Scientist: The binder covers a mostly helical surface, with some adjoining loops, on a GmrSD restriction endonucleases C-terminal domain-containing protein from Cyanobacteriota.

The target sequence is: MQGIINQPVYSNSLIDRAKLLLGTIEASLTKEQVNPKDLTVEHVMPQKLKKEWQEMLGKNHGTIHKKLLHTLGNLTLTGYNSELSNKPFEEKLRLLRASNLTLNQYFQKVDVWNEEAIISRAKYLTERAVKVWPR

The starting design, a 64-residue minibinder with two helices, is: DEEGDEDSEEERKRLLEELKELERQIKRLIRRLERRGGDPERYEVAEFLYKNLPKLVEILKERQ

Predicted complex (target, then binder):
């Protein structure tokens, strides 16, 4: 009865679409083949904000979290079998900087993961996507 | 090395303008894909971007 809403052609979740986009971007940045099945989507700012995250994000941490948690800029790919999950940003950053994925080289220049940083990464990822898609 | 709120505000304005330009580019891409009948996966991802960019633009416009 709900014509457009019931379209089966986009049964993808947000995470599935993000993984496809991020994987496509990674493939465009390197000539190495990357198997998407070995990759998982990681929330850099985690779903649970512990005190270290709240202190880094500042007094607006609740608002920032609600607005940006599930946005493209807060998502990346990892090939780790270990959980990054709720770890403080400095620990996540260390692991992201050690990643073999070219997508994660972005984190070499990142020192803080605040609202502007998340939105800046979304811009970066979108710029790459625009260059990949016109083919 | 004198960082202040003024530098942060200018960066926010630059980021806002760049996101607006990307929004226009994504809209053009979607229209091109609709006319030419591109890969369904590409179209779905382009639509995902088109829906997400306005959210980010609005966040930056609201000050923070």
């Amino acid at each position: 009865m709900q014509g457009i809403i019931n379209q089966p052609v986009y049964s993808n979740s947000l995470i599935d679409r993000a993984k496809l986009l991020l994987g496509t971007i990674e493939a465009s940045l390197t000539k190495e083949q990357v198997n998407p099945k070995d990759l998982t989507v990681e929330h850099v700012m985690p779903q649970k904000l512990k005190k270290e995250w709240q202190e880094m994000l500042g007094k607006n941490h609740g608002t920032i979290h609600k607005k940006l948690l599930h946005t493209l800029g807060n998502l990346t790919l990892t090939g780790y079998n270990s959980e990054l999950s709720n770890k403080p940003f400095e620990e996540k950053l260390r692991l992201l900087r050690a990643s073999n994925l070219t997508l994660n080289q972005y984190f070499q220049k990142v020192d803080v993961w605040n609202e502007e940083a998340i939105i800046s990464r979304a811009k970066y990822l979108t710029e790459r996507a625009v260059k990949v898609w016109p083919r | 090395d004198e960082e202040g709120d003024e530098d942060s505000e200018e960066e926010r304005k630059r980021l806002l303008e760049e996101l607006k330009e990307l929004e226009r580019q994504i809209k053009r891409l979607i229209r091109r894909l609709e006319r030419r009948g591109g890969d369904p996966e590409r179209y779905e991802v382009a639509e995902f971007l088109y829906k997400n960019l306005p959210k980010l633009v609005e966040i930056l416009k609201e000050r923070q």

Colleague: All structures and outcomes here come from computed interfaces, with nothing measured.

Scientist: What happens with E44Y and L60I in the binder's second helix?

Colleague: E44 forms a salt bridge with target R17, and L60 rests against target I119. The predicted effect is negative. No reliable binding pose emerges, so neither change can be singled out.

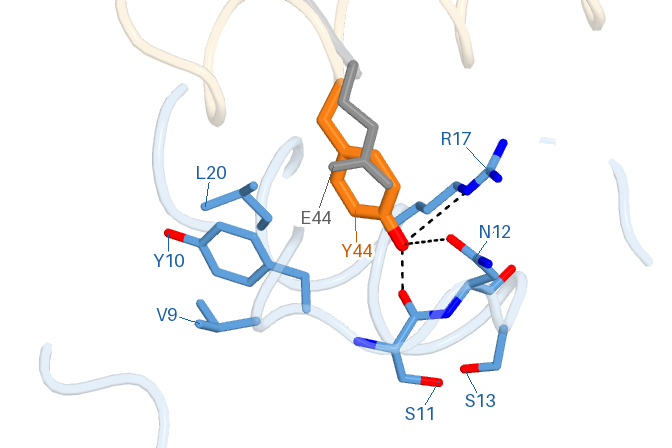
E44Y near target R17 and L20, with the old side chain gray, the new one orange and target residues blue. The close-ups each come from a single predicted structure, whose polar contacts are dashed; some don't hold up in repeat predictions, and the text doesn't count them.

Scientist: And V45T, on the same helix?

Colleague: V45 sits against target L20, L21 and W133. Relative to the starting design, the predicted effect is negative. The pose is uncertain, but threonine may bring a hydroxyl into greasy surroundings without reaching a partner.

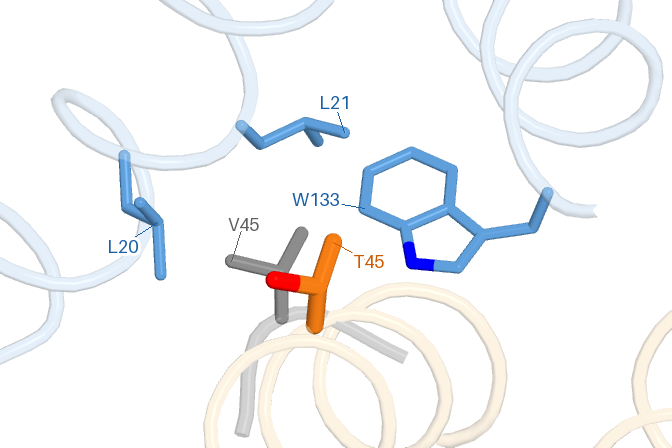
V45T beside target L20, L21 and W133.

Scientist: What about L29I, in the first helix?

Colleague: L29 touches target W133. This change has a positive predicted effect, making this design the current lead. I29 meets target V130, while binder L49 gains contact with W133. Branching nearer the backbone may let these hydrophobic residues fit together better.

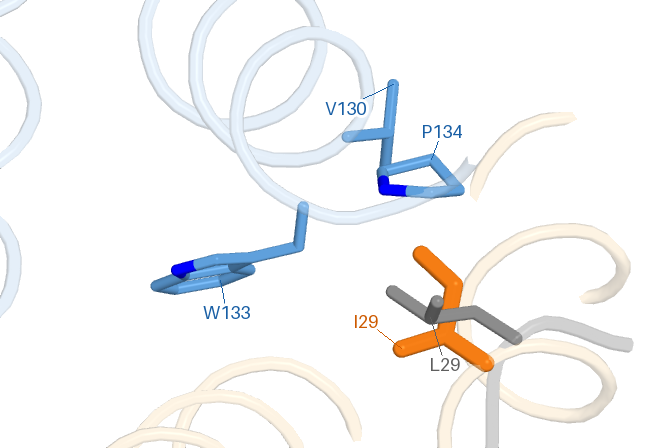
L29I with target V130, W133 and P134.

Scientist: How does R12K fare?

Colleague: R12, early in the first helix, only grazes target E115 and E116. The predicted effect comes out negative. Lysine keeps the charge but holds no lasting contact, perhaps because it lacks arginine's reach.

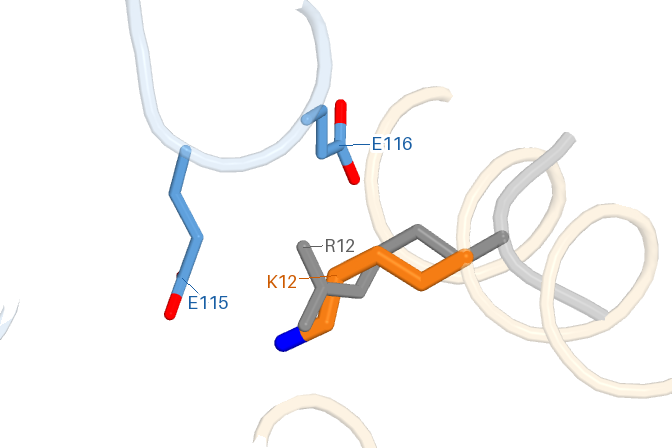
R12K near target E115 and E116.

Scientist: And L22D, midway along that helix?

Colleague: L22 lies against target K123, T126 and E127. The predicted effect is strongly negative, with no dependable pose. Leucine probably covers the carbon-rich parts of those side chains, whereas aspartate would bury a charge near E127.

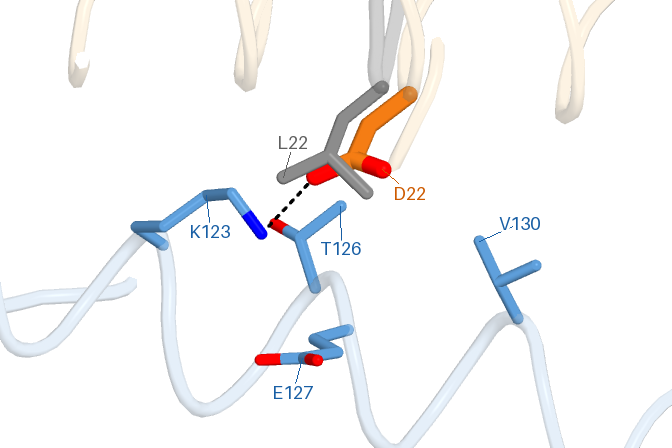
L22D among target K123, T126, E127 and V130.

Scientist: What does N52Q do?

Colleague: N52, in the second helix, has no consistent partner on the target. Here the predicted effect is positive, and the change is kept. Q52 contacts target T71 and L72 and hydrogen-bonds to the L72 backbone. The extra methylene apparently brings the amide within range.

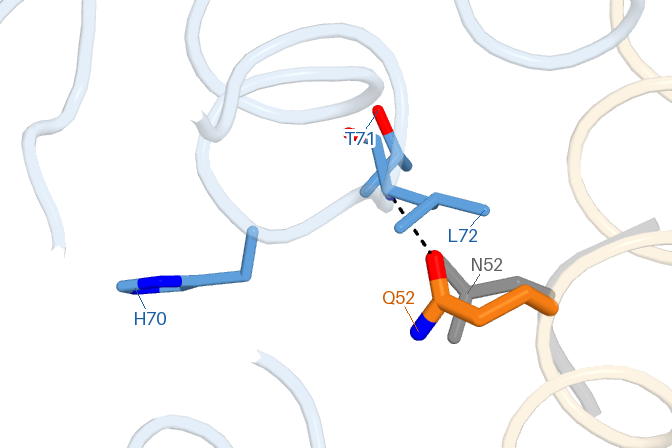
N52Q beside target H70, T71 and L72.

Scientist: Suppose K51E and R63A come together.

Colleague: K51 sits near the like charge of target R17, while R63, in the binder's tail, makes no stable contact. The pair's predicted effect is positive, so both join the current lead. E51 forms a salt bridge with R17, and A63 just brushes target E115. Turning repulsion into attraction is a plausible reason, though neither change is tested alone.

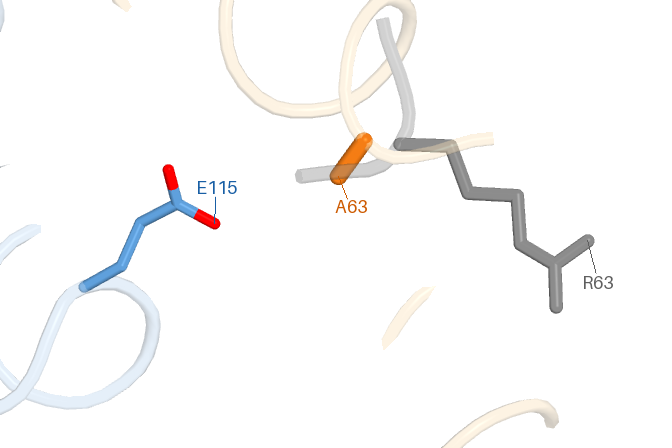
R63A near target E115.

Scientist: What about V45Q?

Colleague: V45 still contacts target L20, L21 and W133. The predicted effect is positive, and this becomes the current lead. Q45 keeps those contacts and hydrogen-bonds to target T24 and W133. Binder I26 shifts from target V130 to W133, and binder R42 loses a hydrogen bond to the target V132 backbone. Glutamine seems long enough to find polar partners that threonine may miss.

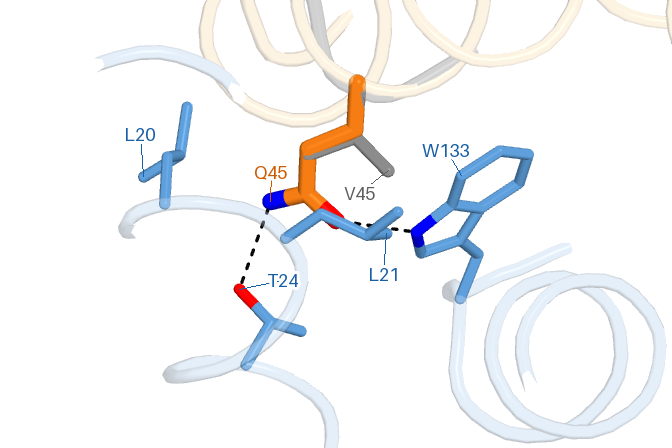
V45Q among target L20, L21, T24 and W133.

Scientist: And R12M with L56I?

Colleague: R12 now has a salt bridge to target E115, and L56, in the second helix, touches target T71 and I119. Together they have a negative predicted effect. M12 leans on target E116 with no salt bridge, and I56 retains only I119. Either loss could matter.

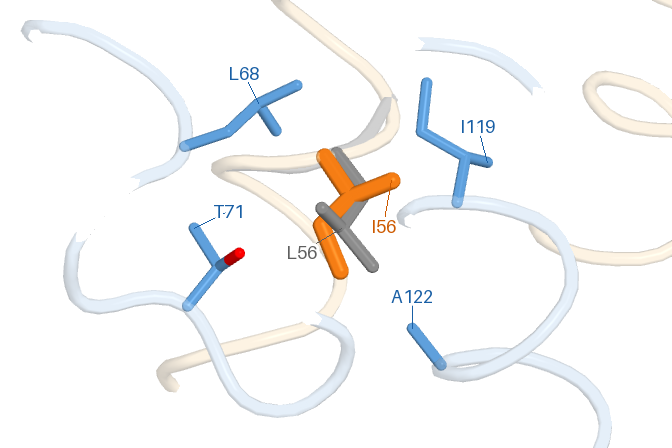
L56I with target L68, T71, I119 and A122.

Scientist: How about E44D and I59L?

Colleague: In the current lead, E44 touches target L20, and I59, late in the second helix, meets target K67, L68 and E115. The predicted effect is negative. D44 gains a salt bridge and a backbone hydrogen bond with target R17, but L59 loses E115, as does binder R12. Those losses may outweigh the gain.

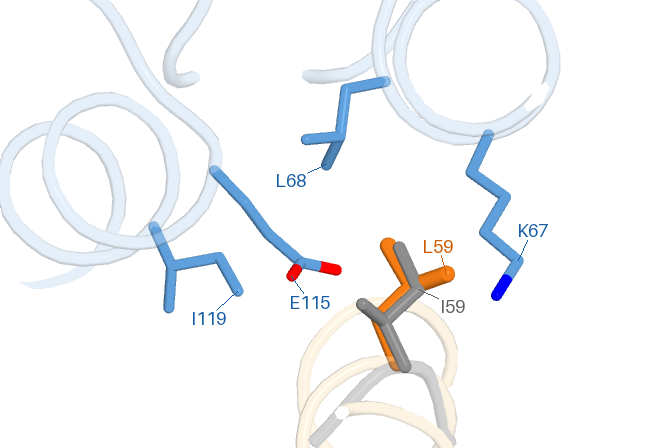
I59L beside target K67, L68, E115 and I119.

Scientist: What does L60I do alone?

Colleague: L60 rests on target I119. By itself, the change has a negative predicted effect. I60 still touches I119, while distant binder E44 loses target L20. The contacts offer no clear explanation.

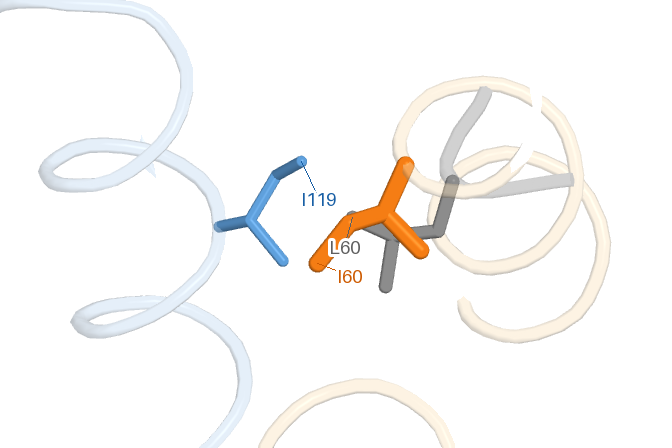
L60I next to target I119.

Scientist: And E18Y with L19F, in the first helix?

Colleague: Both original residues lie against target K123, with E18 forming a salt bridge. This design's predicted effect is strongly negative. Both rings touch K123, Y18 hydrogen-bonds to target E127, and F19 reaches target I119. However, the salt bridges from binder E18 and R12 disappear, binder L15 loses I119, and binder L22 loses K123. The added bulk may displace the neighbors.

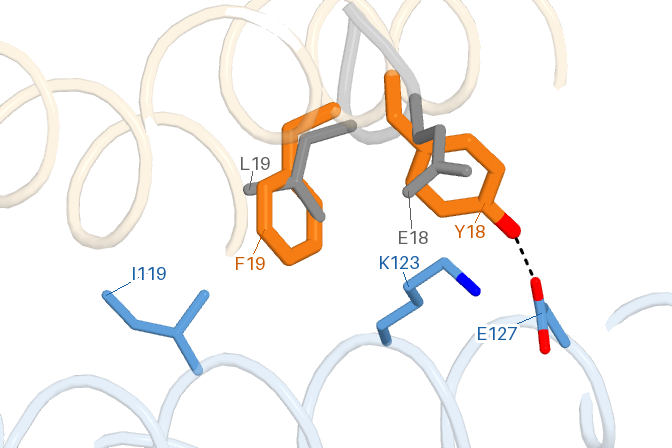
E18Y and L19F with target I119, K123 and E127.

Scientist: What comes of E47D plus Q52W?

Colleague: E47 only skims target R17, while Q52 contacts target T71 and bonds to the L72 backbone. A large negative effect is predicted. D47 makes a salt bridge with R17, and W52 touches target L14, H70 and T71 but gives up L72. Losing that hydrogen bond may be costly, though the two changes are not separated.

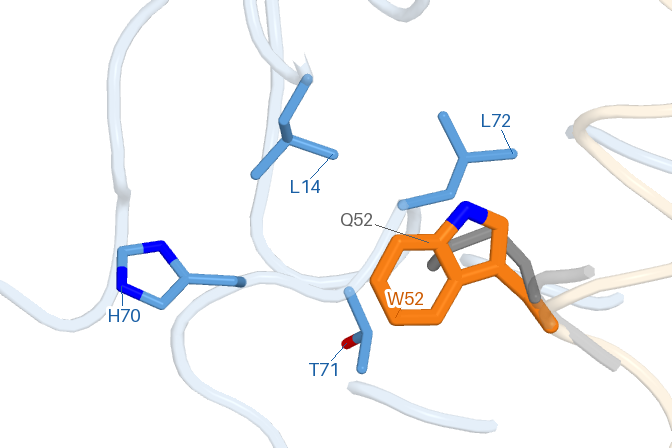
Q52W among target L14, H70, T71 and L72.

Scientist: What about F48E?

Colleague: F48, in the second helix, nestles among target L14, R17, A18 and L21. The predicted effect is sharply negative, and the binder cannot be placed reliably. This largely hydrophobic patch probably suits a ring far better than a carboxylate, even with R17 nearby.

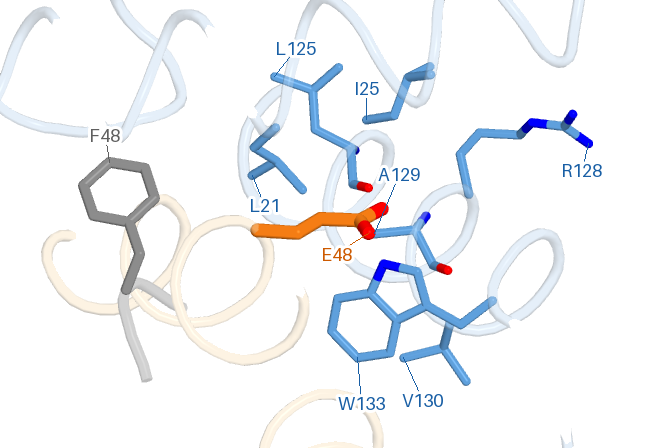
F48E laid onto the earlier design's pose, with target residues including L21, I25 and W133.

Scientist: And L56R?

Colleague: L56 spans target T71 and I119. Arginine there has a strongly negative predicted effect and leaves the pose unresolved. A long, charged side chain likely fits poorly where leucine is tucked in.

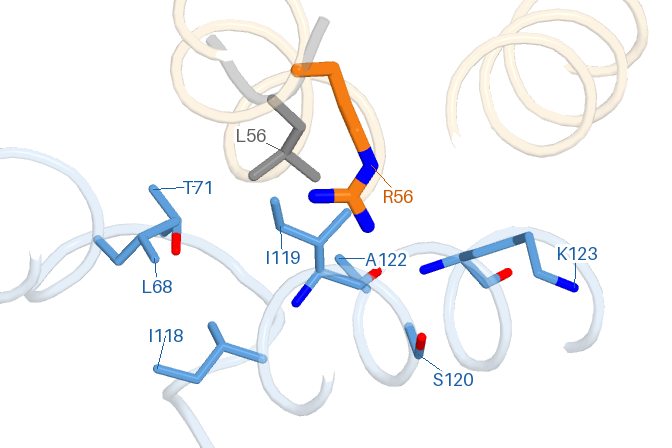
L56R laid onto the earlier design's pose, near target L68, T71, I119 and A122.

Scientist: How do E11R and R42K fare?

Colleague: E11 lies near the like charge of target E116. R42, early in the second helix, touches target W133 and P134 and hydrogen-bonds to the P134 backbone. The predicted effect is positive, and both are carried forward. R11 forms a salt bridge with E116, K42 keeps W133 and the hydrogen bond, and binder D39 gains contact with P134. The charge reversal may explain it, but its share is not isolated.

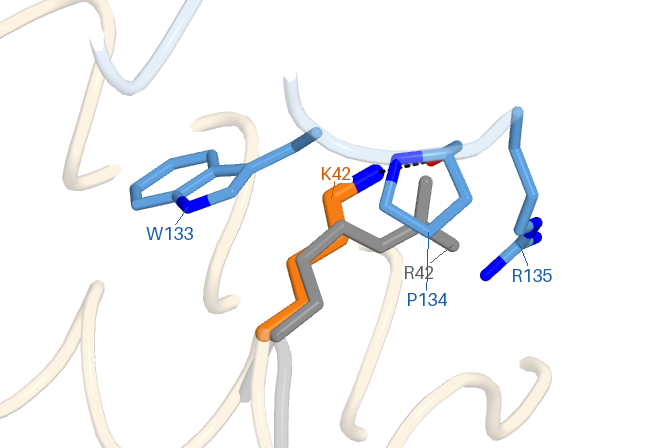
R42K beside target W133, P134 and R135.

Scientist: What happens with Q45W?

Colleague: Q45 touches target L20 and L21 and hydrogen-bonds to T24 and W133. The predicted effect is negative by a wide margin. W45 contacts L20, L21 and W133 but makes neither bond. Binder L53 gains target T126, yet binder I26 loses W133, and binder D39 and K42 lose their links to target P134. The large ring probably disturbs the surrounding fit.

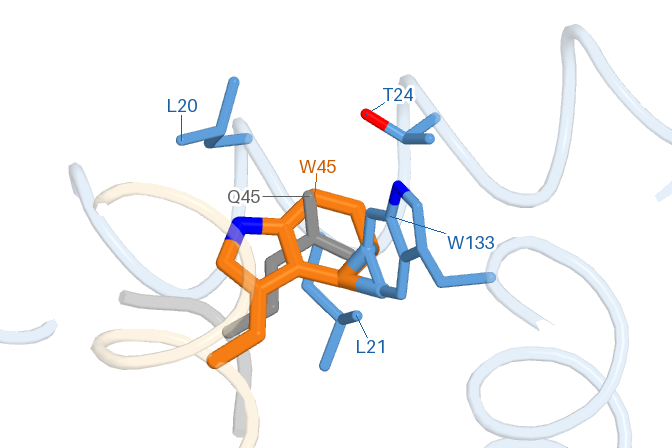
Q45W among target L20, L21, T24 and W133.

Scientist: And I26A?

Colleague: I26, in the first helix, presses against target T126 and W133. The change has a strongly negative predicted effect. A26 holds no regular contact, and the same P134 links vanish, although binder L53 again gains T126. Alanine is presumably too small to fill the space.

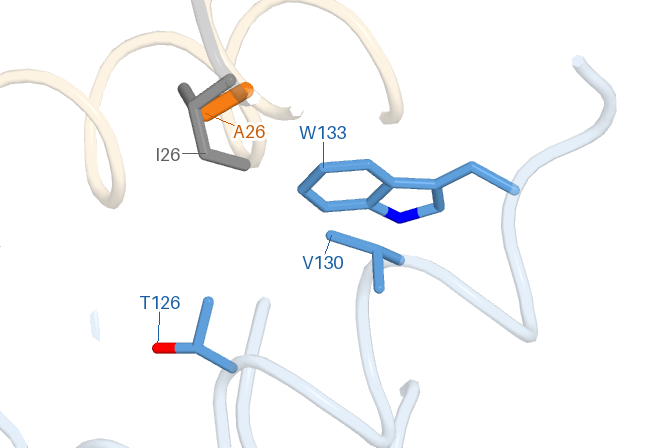
I26A near target T126, V130 and W133.

Scientist: Which design is best overall?

Colleague: The current lead, carrying E11R, L29I, R42K, V45Q, K51E, N52Q and R63A. Against the start, the predicted effect is strongly positive, and the interface is modelled with confidence.

Its sequence is: DEEGDEDSEERRKRLLEELKELERQIKRIIRRLERRGGDPEKYEQAEFLYEQLPKLVEILKEAQ

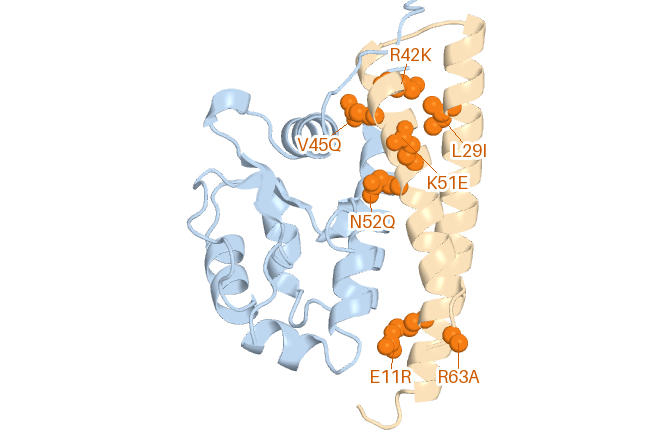
The final complex, with the target pale blue, the binder pale orange and side chains that differ from the start as orange spheres.

Scientist: So what does this target want from a binder?

Colleague: The predictions favor a hydrophobic core: binder L22, I26 and I29 along target T126, V130 and W133, binder F48 against target L14 and L21, and binder L56, I59 and L60 around target I119. They favor glutamine at binder positions 45 and 52, where it reaches hydrogen-bond partners. Around that core, the best design pairs binder R11, R12, E18 and E51 with target E116, E115, K123 and R17 respectively, though most evidence for these charges comes from paired changes.

They disfavor charge in place of binder L22, F48 or L56, shrinking I26, and threonine or tryptophan at 45. Designs with aromatic rings at 18 and 19, or at 52 alongside E47D, also fare much worse, and even the conservative R12K and L60I carry a predicted cost.